The target is the glycosyl transferase family 1 domain-containing protein from Acidithiobacillus caldus.

Target sequence: MPQKNRAGVIEFFRTITALPRFRNFNLVFCGQKLSDNLAEQVRVCGLSRVVCDLGFVSDAELSYLYFNAEFLIFPSLMEGFGWPIIEAQSLGCLVVTSDIKPMNEVSGRGAILINPYNMSASAHTVADQYTRRDEIIELGYANSRKYMPEQMIDAVIEVYEEITFGQQKTTND

Starting binder, a minibinder: KEILYLDGPSGIQGVFDEIMEIIESYFSGKISVDELEEKLEELEKKQESEFQKRLVRAAIAWARKLKQ

Co-folded model of the target and the binder:
């Protein structure tokens, strides 16, 4: 889906690794495998040795990747919520994400916000802000604590109770 | 040094989906309240993230109240 901006991530990577500080970075894709067209783009751009496509990984592997990554790049054009933002922040992974809703609200002050429609410029935005990496990570950790898991589960349970047993406590609880 | 991109269920979304499946099985009568608690406890043990553990713990707390 173009909503996830996978082609833009490749453009971002090409641009940012042209900068000396980022020259030796690798790009790791997780989840949905690259399409044939995007895999060809990686090859044509000469990036095959530095772009790794892992496919779907376990929860433990994903936590390891967040913990060890220099940052998450999450430049979506459309999201319902953007859970990877919170997940990364909670594990101390720097988040780079779209300066559009909901990403720019969900991330709070704990992310580098970029323009997903201009990923070359966005690479420079990240480079300019990278000296604040540790500060932004700490703000992200704090932001992730605002998303209360207990309230999320309570809301789901209330829906199922309402469907099964009828309306008893839909307000004022 | 690695830049990570994710296009797929996050770990949070994944565990949330598993919790919802277990809870639905209980409400549909497919599992007992004891099985509900047991499955949720097994799920918590598999989580490495504190946020994900807290999601499952909230469901466990609810299941335990049902048994009281």
């Amino acid at each position: 889906m173009p909503q996830k901006n996978r082609a833009g991530v490749i453009e971002f990577f090409r641009t940012i690794t042209a900068l000396p500080r980022f020259r030796n970075f690798n790009l790791v894709f997780c989840g949905q495998k690259l399409s044939d067209n995007l895999a060809e783009q990686v090859r044509v751009c000469g990036l095959s040795r530095v772009v790794c496509d892992l496919g779907f990984v376990s929860d433990a592997e994903l936590s390891y990747l967040y913990f060890n990554a220099e940052f998450l790049i999450f430049p979506s054009l459309m999201e319902g919520f953007g859970w990877p933002i919170i997940e990364a922040q909670s594990l101390g992974c720097l988040v780079v994400t779209s300066d559009i809703k909901p990403m720019n609200e969900v991330s709070g002050r704990g992310a580098i916000l970029i323009n997903p429609y201009n990923m070359s410029a966005s690479a420079h935005t990240v480079a300019d802000q990278y000296t604040r990496r540790d500060e932004i990570i700490e703000l992200g950790y704090a932001n992730s604590r605002k998303y209360m898991p207990e309230q999320m589960i309570d809301a789901v349970i209330e829906v199922y109770e309402e469907i099964t047993f009828g309306q008893q406590k839909t307000t004022n609880d | 040094k690695e830049i990570l991109y994710l296009d797929g269920p996050s770990g949070i979304q994944g565990v949330f989906d598993e919790i919802m499946e277990i809870i639905e099985s209980y409400f549909s009568g497919k599992i007992s309240v004891d099985e509900l608690e047991e499955k949720l406890e097994e799920l918590e043990k598999k989580q490495e993230s504190e946020f994900q553990k807290r999601l499952v713990r909230a469901a466990i707390a609810w299941a335990r109240k049902l048994k009281q």

Every structure and every binding effect described here is computed from models, not measured, and should be read as a prediction.

Step 1 makes two mutations in the starting design, which serves as the first template: D7G and L55M. The pair is predicted to be harmful, so the template stays as it is. Asp7 sits in the binder's first strand, where it forms a salt bridge with the target's Arg6, touches Lys4 and Gln32, and pairs through its backbone with Cys30 and Gln32. Leu55, in the third helix, rests against the target's Pro149, Met152 and Ile153. The variant's pose is not modelled with confidence, so its new contacts are unknown. A likely contributor is the loss of the acidic side chain facing Arg6, since glycine has nothing to replace it. The share due to L55M cannot be separated.

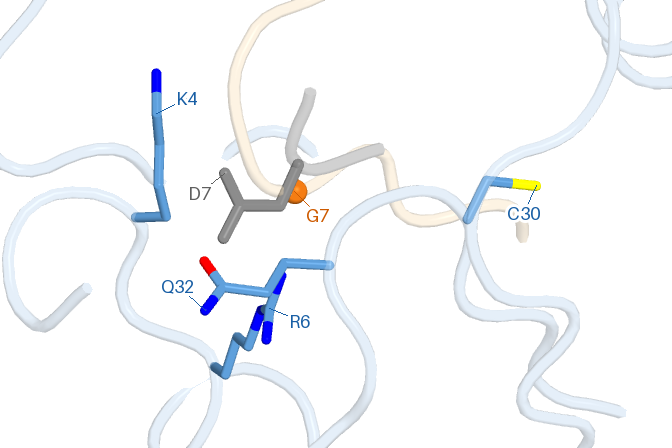
Close-up of D7G, with the old side chain in gray, the new residue in orange and the target's Lys4, Arg6, Cys30 and Gln32 in blue. These views use one predicted model apiece and draw its polar contacts as dashes; the text counts only contacts that most of the models share.

Step 2 combines R54Q and A59R, both in the third helix. Together they are predicted to bind more weakly than the template, which is kept. In the template, the binder's Arg54 lies against the target's Pro149 and forms a salt bridge with Glu150, while Ala59 only grazes Ile153. Glutamine is polar but uncharged, so it cannot keep the salt bridge, and this probably costs something. What the much larger, charged Arg59 does is unclear, because the variant has no reliable modelled pose.

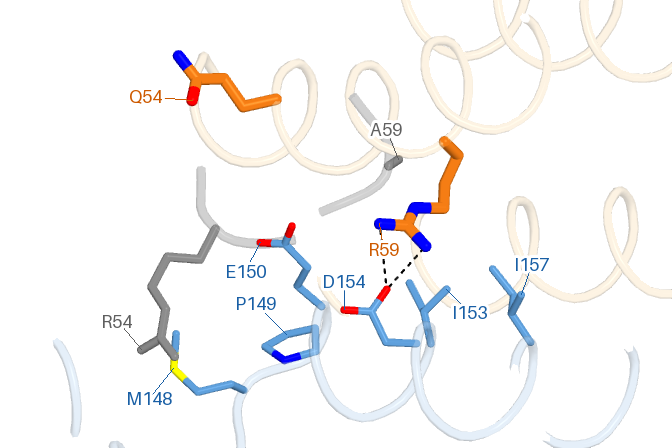
Close-up of R54Q and A59R, with the target's Met148, Pro149, Glu150, Ile153, Asp154 and Ile157.

Step 3 tests F27I together with L55K. Predicted affinity decreases, and the template is again unchanged. Phe27 lies near the end of the binder's first helix and touches the target's Tyr160, Glu161 and Thr164. Leu55 occupies its pocket-side position in the third helix, against Pro149, Met152 and Ile153. Isoleucine remains greasy but is smaller than phenylalanine and lacks its aromatic ring; lysine puts a charge where the template has a hydrophobic contact. Either change could plausibly weaken the interface, and the uncertain pose gives no way to choose between them.

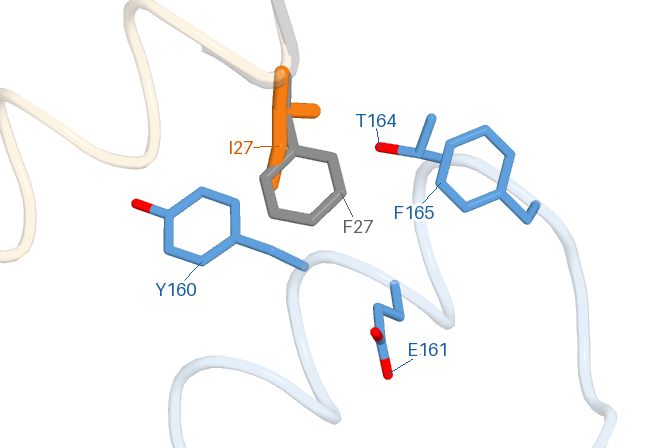
Close-up of F27I, laid onto the earlier design's pose, with the target's Tyr160, Glu161, Thr164 and Phe165.

Step 4 introduces E2H in the first strand and F51Y in the third helix. This pair is predicted to be advantageous, and both mutations are carried into the new template. Glu2 touches the target's Val28 and pairs through its backbone with Glu70. His2 keeps that pairing, adds contacts with Asn26, Leu65, Asn68 and Ala69, and its side chain hydrogen-bonds to the backbone of Leu65. At position 51, phenylalanine touches Ile86, Tyr147 and Pro149; tyrosine keeps Pro149, gains Trp83, and hydrogen-bonds through its side chain to the backbone of Tyr147. The gain probably reflects these added polar and aromatic contacts, although the two mutations are not tested apart. It comes despite the loss of a hydrogen bond from the backbone of the binder's Ile12 to the target's Glu87.

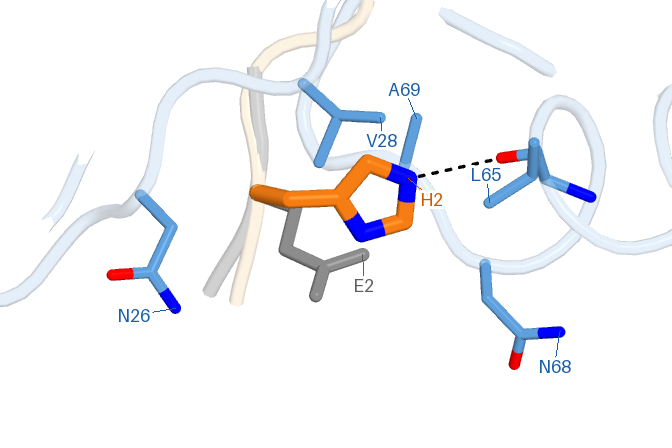
Close-up of E2H, with the target's Asn26, Val28, Leu65, Asn68 and Ala69.

Step 5 applies E48A and R54L to the new template. The combination is predicted to be damaging and is not kept. Glu48, in the loop before the third helix, sits near the target's Asp59, a pairing of like charges, and Ala48 removes it without making any steady contact of its own. Arg54 again bridges to Glu150 and touches Pro149; Leu54 keeps only Pro149. Losing the charged partner of Glu150 is the likelier cost, since relieving a repulsion should not hurt by itself. Tyr51 also loses its contact with Trp83, so the blame may be shared.

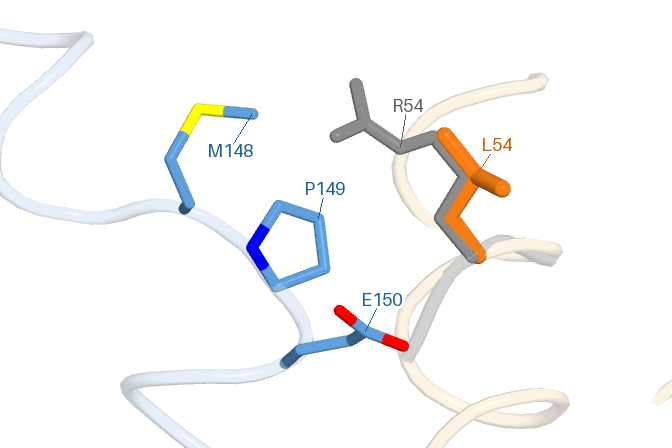
Close-up of R54L, with the target's Met148, Pro149 and Glu150.

Step 6 pairs K1A with I12P. It is expected to reduce affinity by a large margin, and the template stands. Lys1, at the binder's start, touches the target's Phe25 and pairs through its backbone with Asn26. Ile12, at the beginning of the first helix, touches Trp83 and Glu87. Alanine gives up most of the lysine side chain, while proline swaps a flexible greasy side chain for a rigid ring that restricts the backbone. The proline may be the more disruptive of the two, but the variant is not confidently placed, and the pair leaves this open.

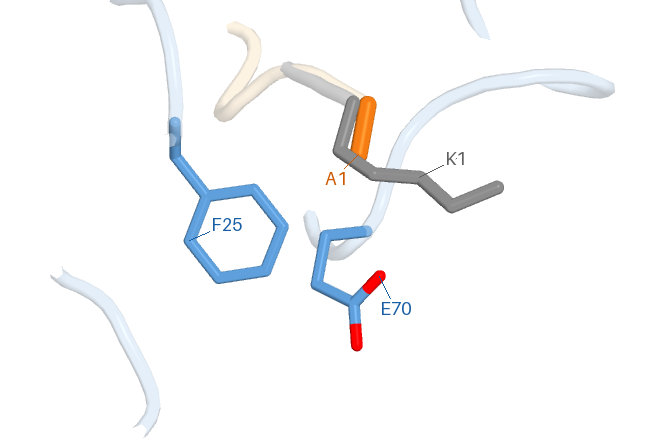
Close-up of K1A, with the target's Phe25 and Glu70.

Step 7 brings in S10T and Q13E. Here the prediction is a large increase in affinity, and both mutations join the template. Ser10, in the loop between strand and helix, makes only slight contact with the target's Trp83 and Glu87; Thr10 makes equally slight contact, now with Phe56, Val57 and Leu62. In the first helix, Gln13 touches Trp83 and hydrogen-bonds to it. Glu13 keeps the touch, loses the hydrogen bond, and comes close to Glu79, which carries the same charge. Elsewhere, the binder's Leu6 gains contact with Tyr66, while Phe16 loses Met152. These contacts do not account for so large a gain, and the two mutations are not separated.

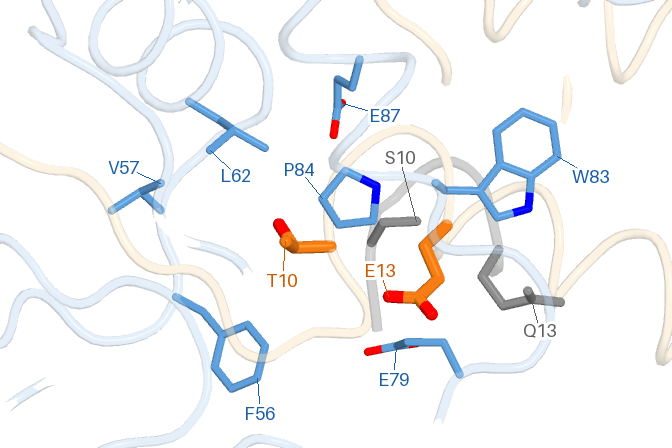
Close-up of S10T and Q13E, with the target's Phe56, Val57, Leu62, Glu79, Trp83, Pro84 and Glu87.

Step 8 makes L4K and L55I. Binding is predicted to be much weaker, and neither mutation is retained. Leu4 lies in the middle of the first strand, with its side chain among the target's Val28, Leu65, Tyr66 and Leu72 and its backbone paired with Phe71 and Ile73. Leu55 touches Pro149 and Ile153. Lysine brings a charge into the largely greasy surroundings of position 4, which is a probable source of the loss. L55I is a far milder change in character, though its effect is not isolated, and the variant's pose is unreliable.

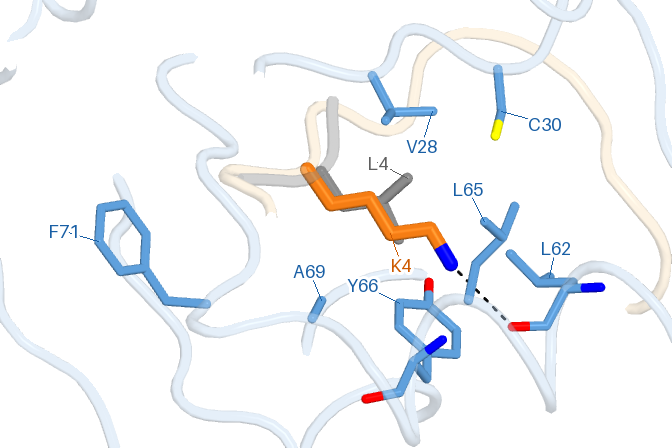
Close-up of L4K, with the target's Val28, Cys30, Leu62, Leu65, Tyr66, Ala69 and Phe71.

Step 9 places R54K and L55M side by side in the third helix. The pair is predicted to be neutral, with affinity about the same as the template's, so the template is left alone. Lys54 still touches the target's Pro149 and Glu150, although the salt bridge made by Arg54 is no longer seen. Met55 keeps Pro149 and Ile153 and reaches Trp83 as well. Both replacements preserve the general character of the original, one positive and one hydrophobic, which probably explains why little changes.

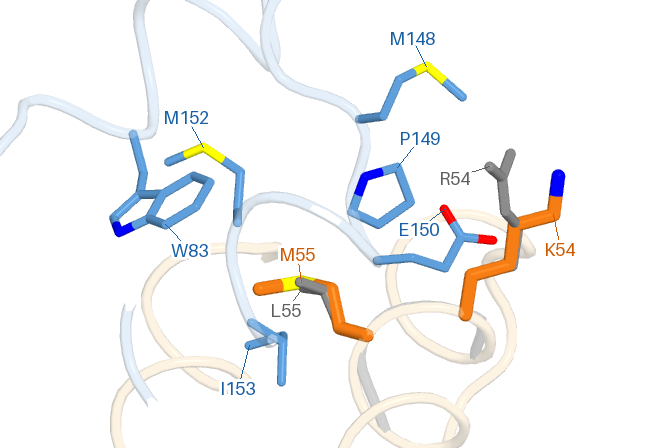
Close-up of R54K and L55M, with the target's Trp83, Met148, Pro149, Glu150, Met152 and Ile153.

Step 10 returns to position 4 with L4D, joined by Y51I. The outcome is predicted to be strongly harmful, and the template is unchanged. Leu4 has the same hydrophobic neighbors as before, and Tyr51 touches the target's Trp83 and Pro149 while hydrogen-bonding to the backbone of Tyr147. Aspartate is short and negatively charged, a poor match for the greasy surface around Val28, Leu65 and Leu72. Isoleucine cannot make tyrosine's side-chain hydrogen bond, so it may add to the loss. No dependable pose exists to show how the variant sits.

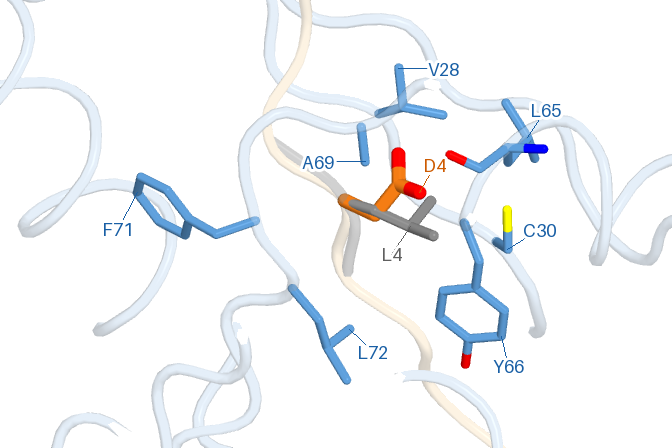
Close-up of L4D, with the target's Val28, Cys30, Leu65, Tyr66, Ala69, Phe71 and Leu72.

Step 11 joins three mutations: L4F, D7Y and E13Q. Predicted affinity decreases sharply, and none is adopted. On contacts alone this is surprising. Phe4 keeps all of leucine's contacts and adds the target's Cys30 and Leu62. Tyr7 keeps the backbone pairing with Cys30 and Gln32, touches Met1, and hydrogen-bonds to Gln32. Gln13 still touches Trp83 and no longer places a like charge near Glu79. One visible loss is the salt bridge between the binder's Asp7 and the target's Arg6, which an uncharged tyrosine cannot form; another is Leu6's contact with Tyr66. The lost charge pair may matter, but the contacts do not fully explain the size of the drop.

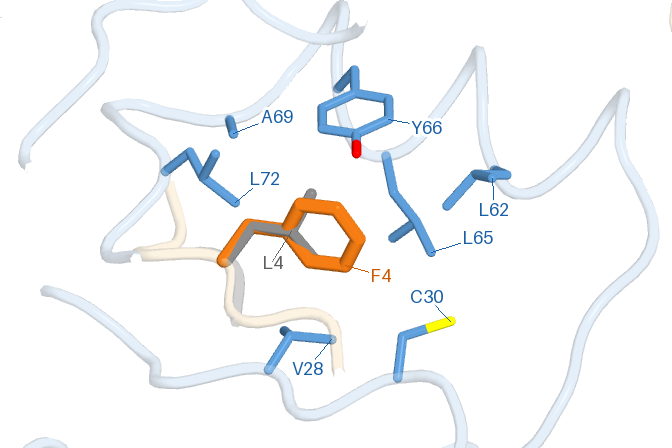
Close-up of L4F, with the target's Val28, Cys30, Leu62, Leu65, Tyr66, Ala69 and Leu72.

Step 12 changes two acidic residues of the first helix, through E13D and E24A. The double mutant is predicted to bind far more weakly, and the template persists. Asp13 still touches the target's Trp83, and being shorter it no longer crowds Glu79. Ala24 still touches Tyr160, as Glu24 does. Phe27 even gains Phe165, while Tyr51 loses Trp83. Nothing in this list is a convincing reason for a large loss, so the cause remains open.

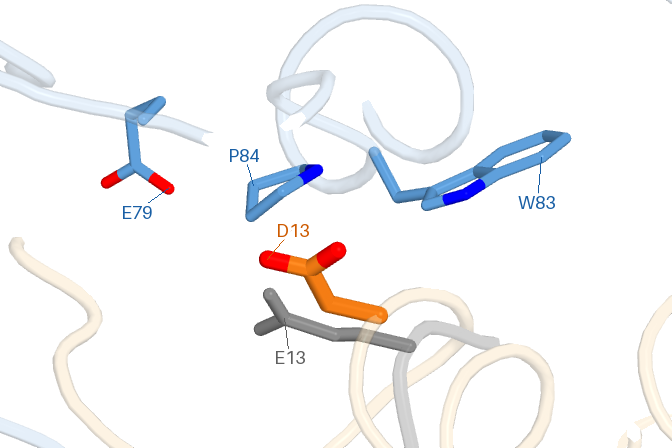
Close-up of E13D, with the target's Glu79, Trp83 and Pro84.

Step 13 combines Y5E in the first strand, L36F in the second helix and W62Y in the third. The trio is predicted to be helpful, and all three mutations enter the template. Tyr5 touches the target's Arg6, Val9, Phe29, Ile73 and Pro75, and its side chain hydrogen-bonds to the backbone of Lys4. Glu5 gives up that bond and Pro75 but forms a salt bridge with Arg6, while the backbone pairing with Val28 and Cys30 continues. Asp7 loses its own salt bridge with Arg6, so the charge pairing moves from one binder residue to its neighbor. Tyr62 keeps Trp62's contact with Ile157 and its hydrogen bond to Glu161. Position 36 has no steady contact with the target before or after. An acid facing Arg6 is a reasonable source of the gain, though the three mutations are not tested singly.

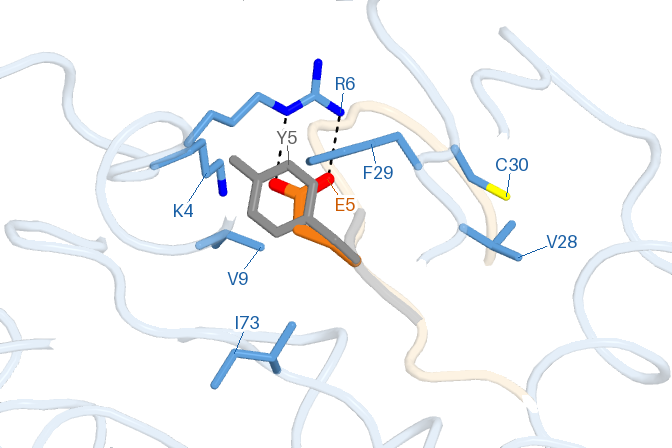
Close-up of Y5E, with the target's Lys4, Arg6, Val9, Val28, Phe29, Cys30 and Ile73.

Step 14 tries K1H and A58S. Together they are predicted to be tolerated, with no real change in affinity, and the template remains. His1 keeps Lys1's contacts with the target's Phe25 and Glu70 and its backbone pairing with Asn26, and adds a hydrogen bond to Glu70. In the third helix, Ser58 touches Glu150 and Ile153 just as Ala58 does. The near-identical contacts fit the flat result.

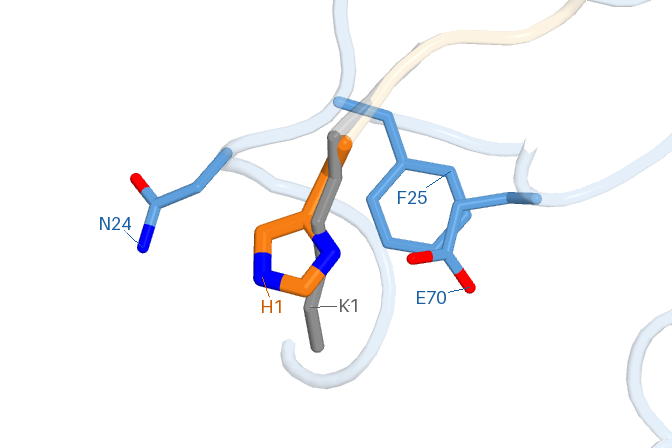
Close-up of K1H, with the target's Asn24, Phe25 and Glu70.

Step 15 carries I3K, E5T and F27S. Affinity is expected to fall heavily, and the template is retained. Ile3 is surrounded by the target's Phe13, Phe25, Leu27, Phe71 and Ile73; Glu5 holds the salt bridge with Arg6; and Phe27 touches Tyr160, Glu161, Thr164 and Phe165. The mutations put a charge in a hydrophobic site, remove a charge that has a partner, and replace a large aromatic with a small polar residue. Each could plausibly hurt, but without a trustworthy pose their shares cannot be assigned.

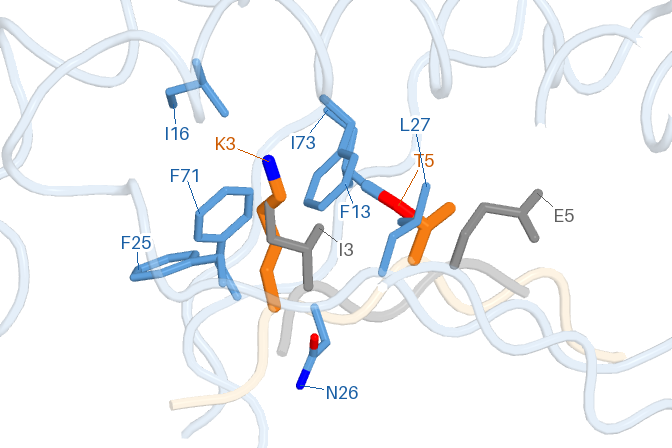
Close-up of I3K and E5T, with the target's Phe13, Ile16, Phe25, Asn26, Leu27, Phe71 and Ile73.

The best design overall is therefore the template from step 13, which carries E2H, Y5E, S10T, Q13E, L36F, F51Y and W62Y. It is predicted to bind far more tightly than the starting design.

Final binder: KHILELDGPTGIEGVFDEIMEIIESYFSGKISVDEFEEKLEELEKKQESEYQKRLVRAAIAYARKLKQ

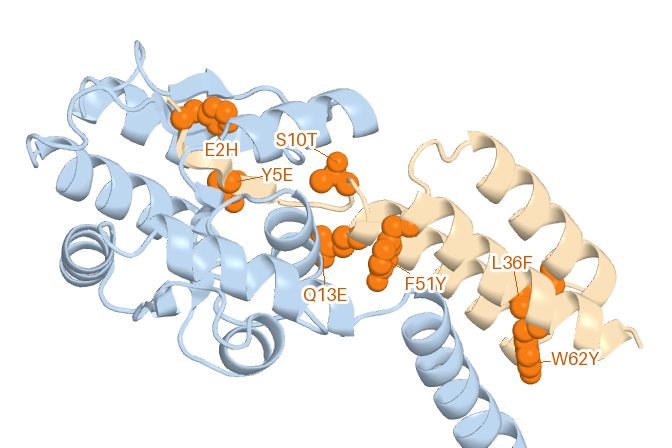
The whole final complex, with the target in pale blue, the binder in pale orange, and the side chains that differ from the start shown as orange spheres.

The predictions favor a binder whose first strand pairs with target residues 26 to 32 on one side and 70 to 73 on the other. Within that strand, positions 3 and 4 face hydrophobic surroundings. Leucine is the best choice seen at position 4, where lysine, aspartate and phenylalanine all appear in much weaker combinations; isoleucine suits position 3, where lysine appears in another. Histidine at position 2 belongs to a favorable pair. The target's Arg6 seems to want an acidic partner, from position 5 or position 7, and the combinations that leave it without one fare worse.

In the first helix, a large aromatic at position 27 is favored against Tyr160 and its neighbors, and proline at position 12 is best avoided. Glutamate at position 13 accompanies a large gain, and both combinations that replace it lose heavily, yet its contacts do not say why. In the third helix, position 54 favors a positive charge near Glu150: lysine is tolerated, while glutamine and leucine occur in weaker pairs. Position 55 favors a hydrophobic side chain; methionine is neutral in one pair, and lysine falls in a weaker one. Tyrosine works well at position 51 in the company of histidine 2, and at position 62 it keeps the hydrogen bond to Glu161. Because every step changes more than one residue, these are preferences to test singly, not settled rules.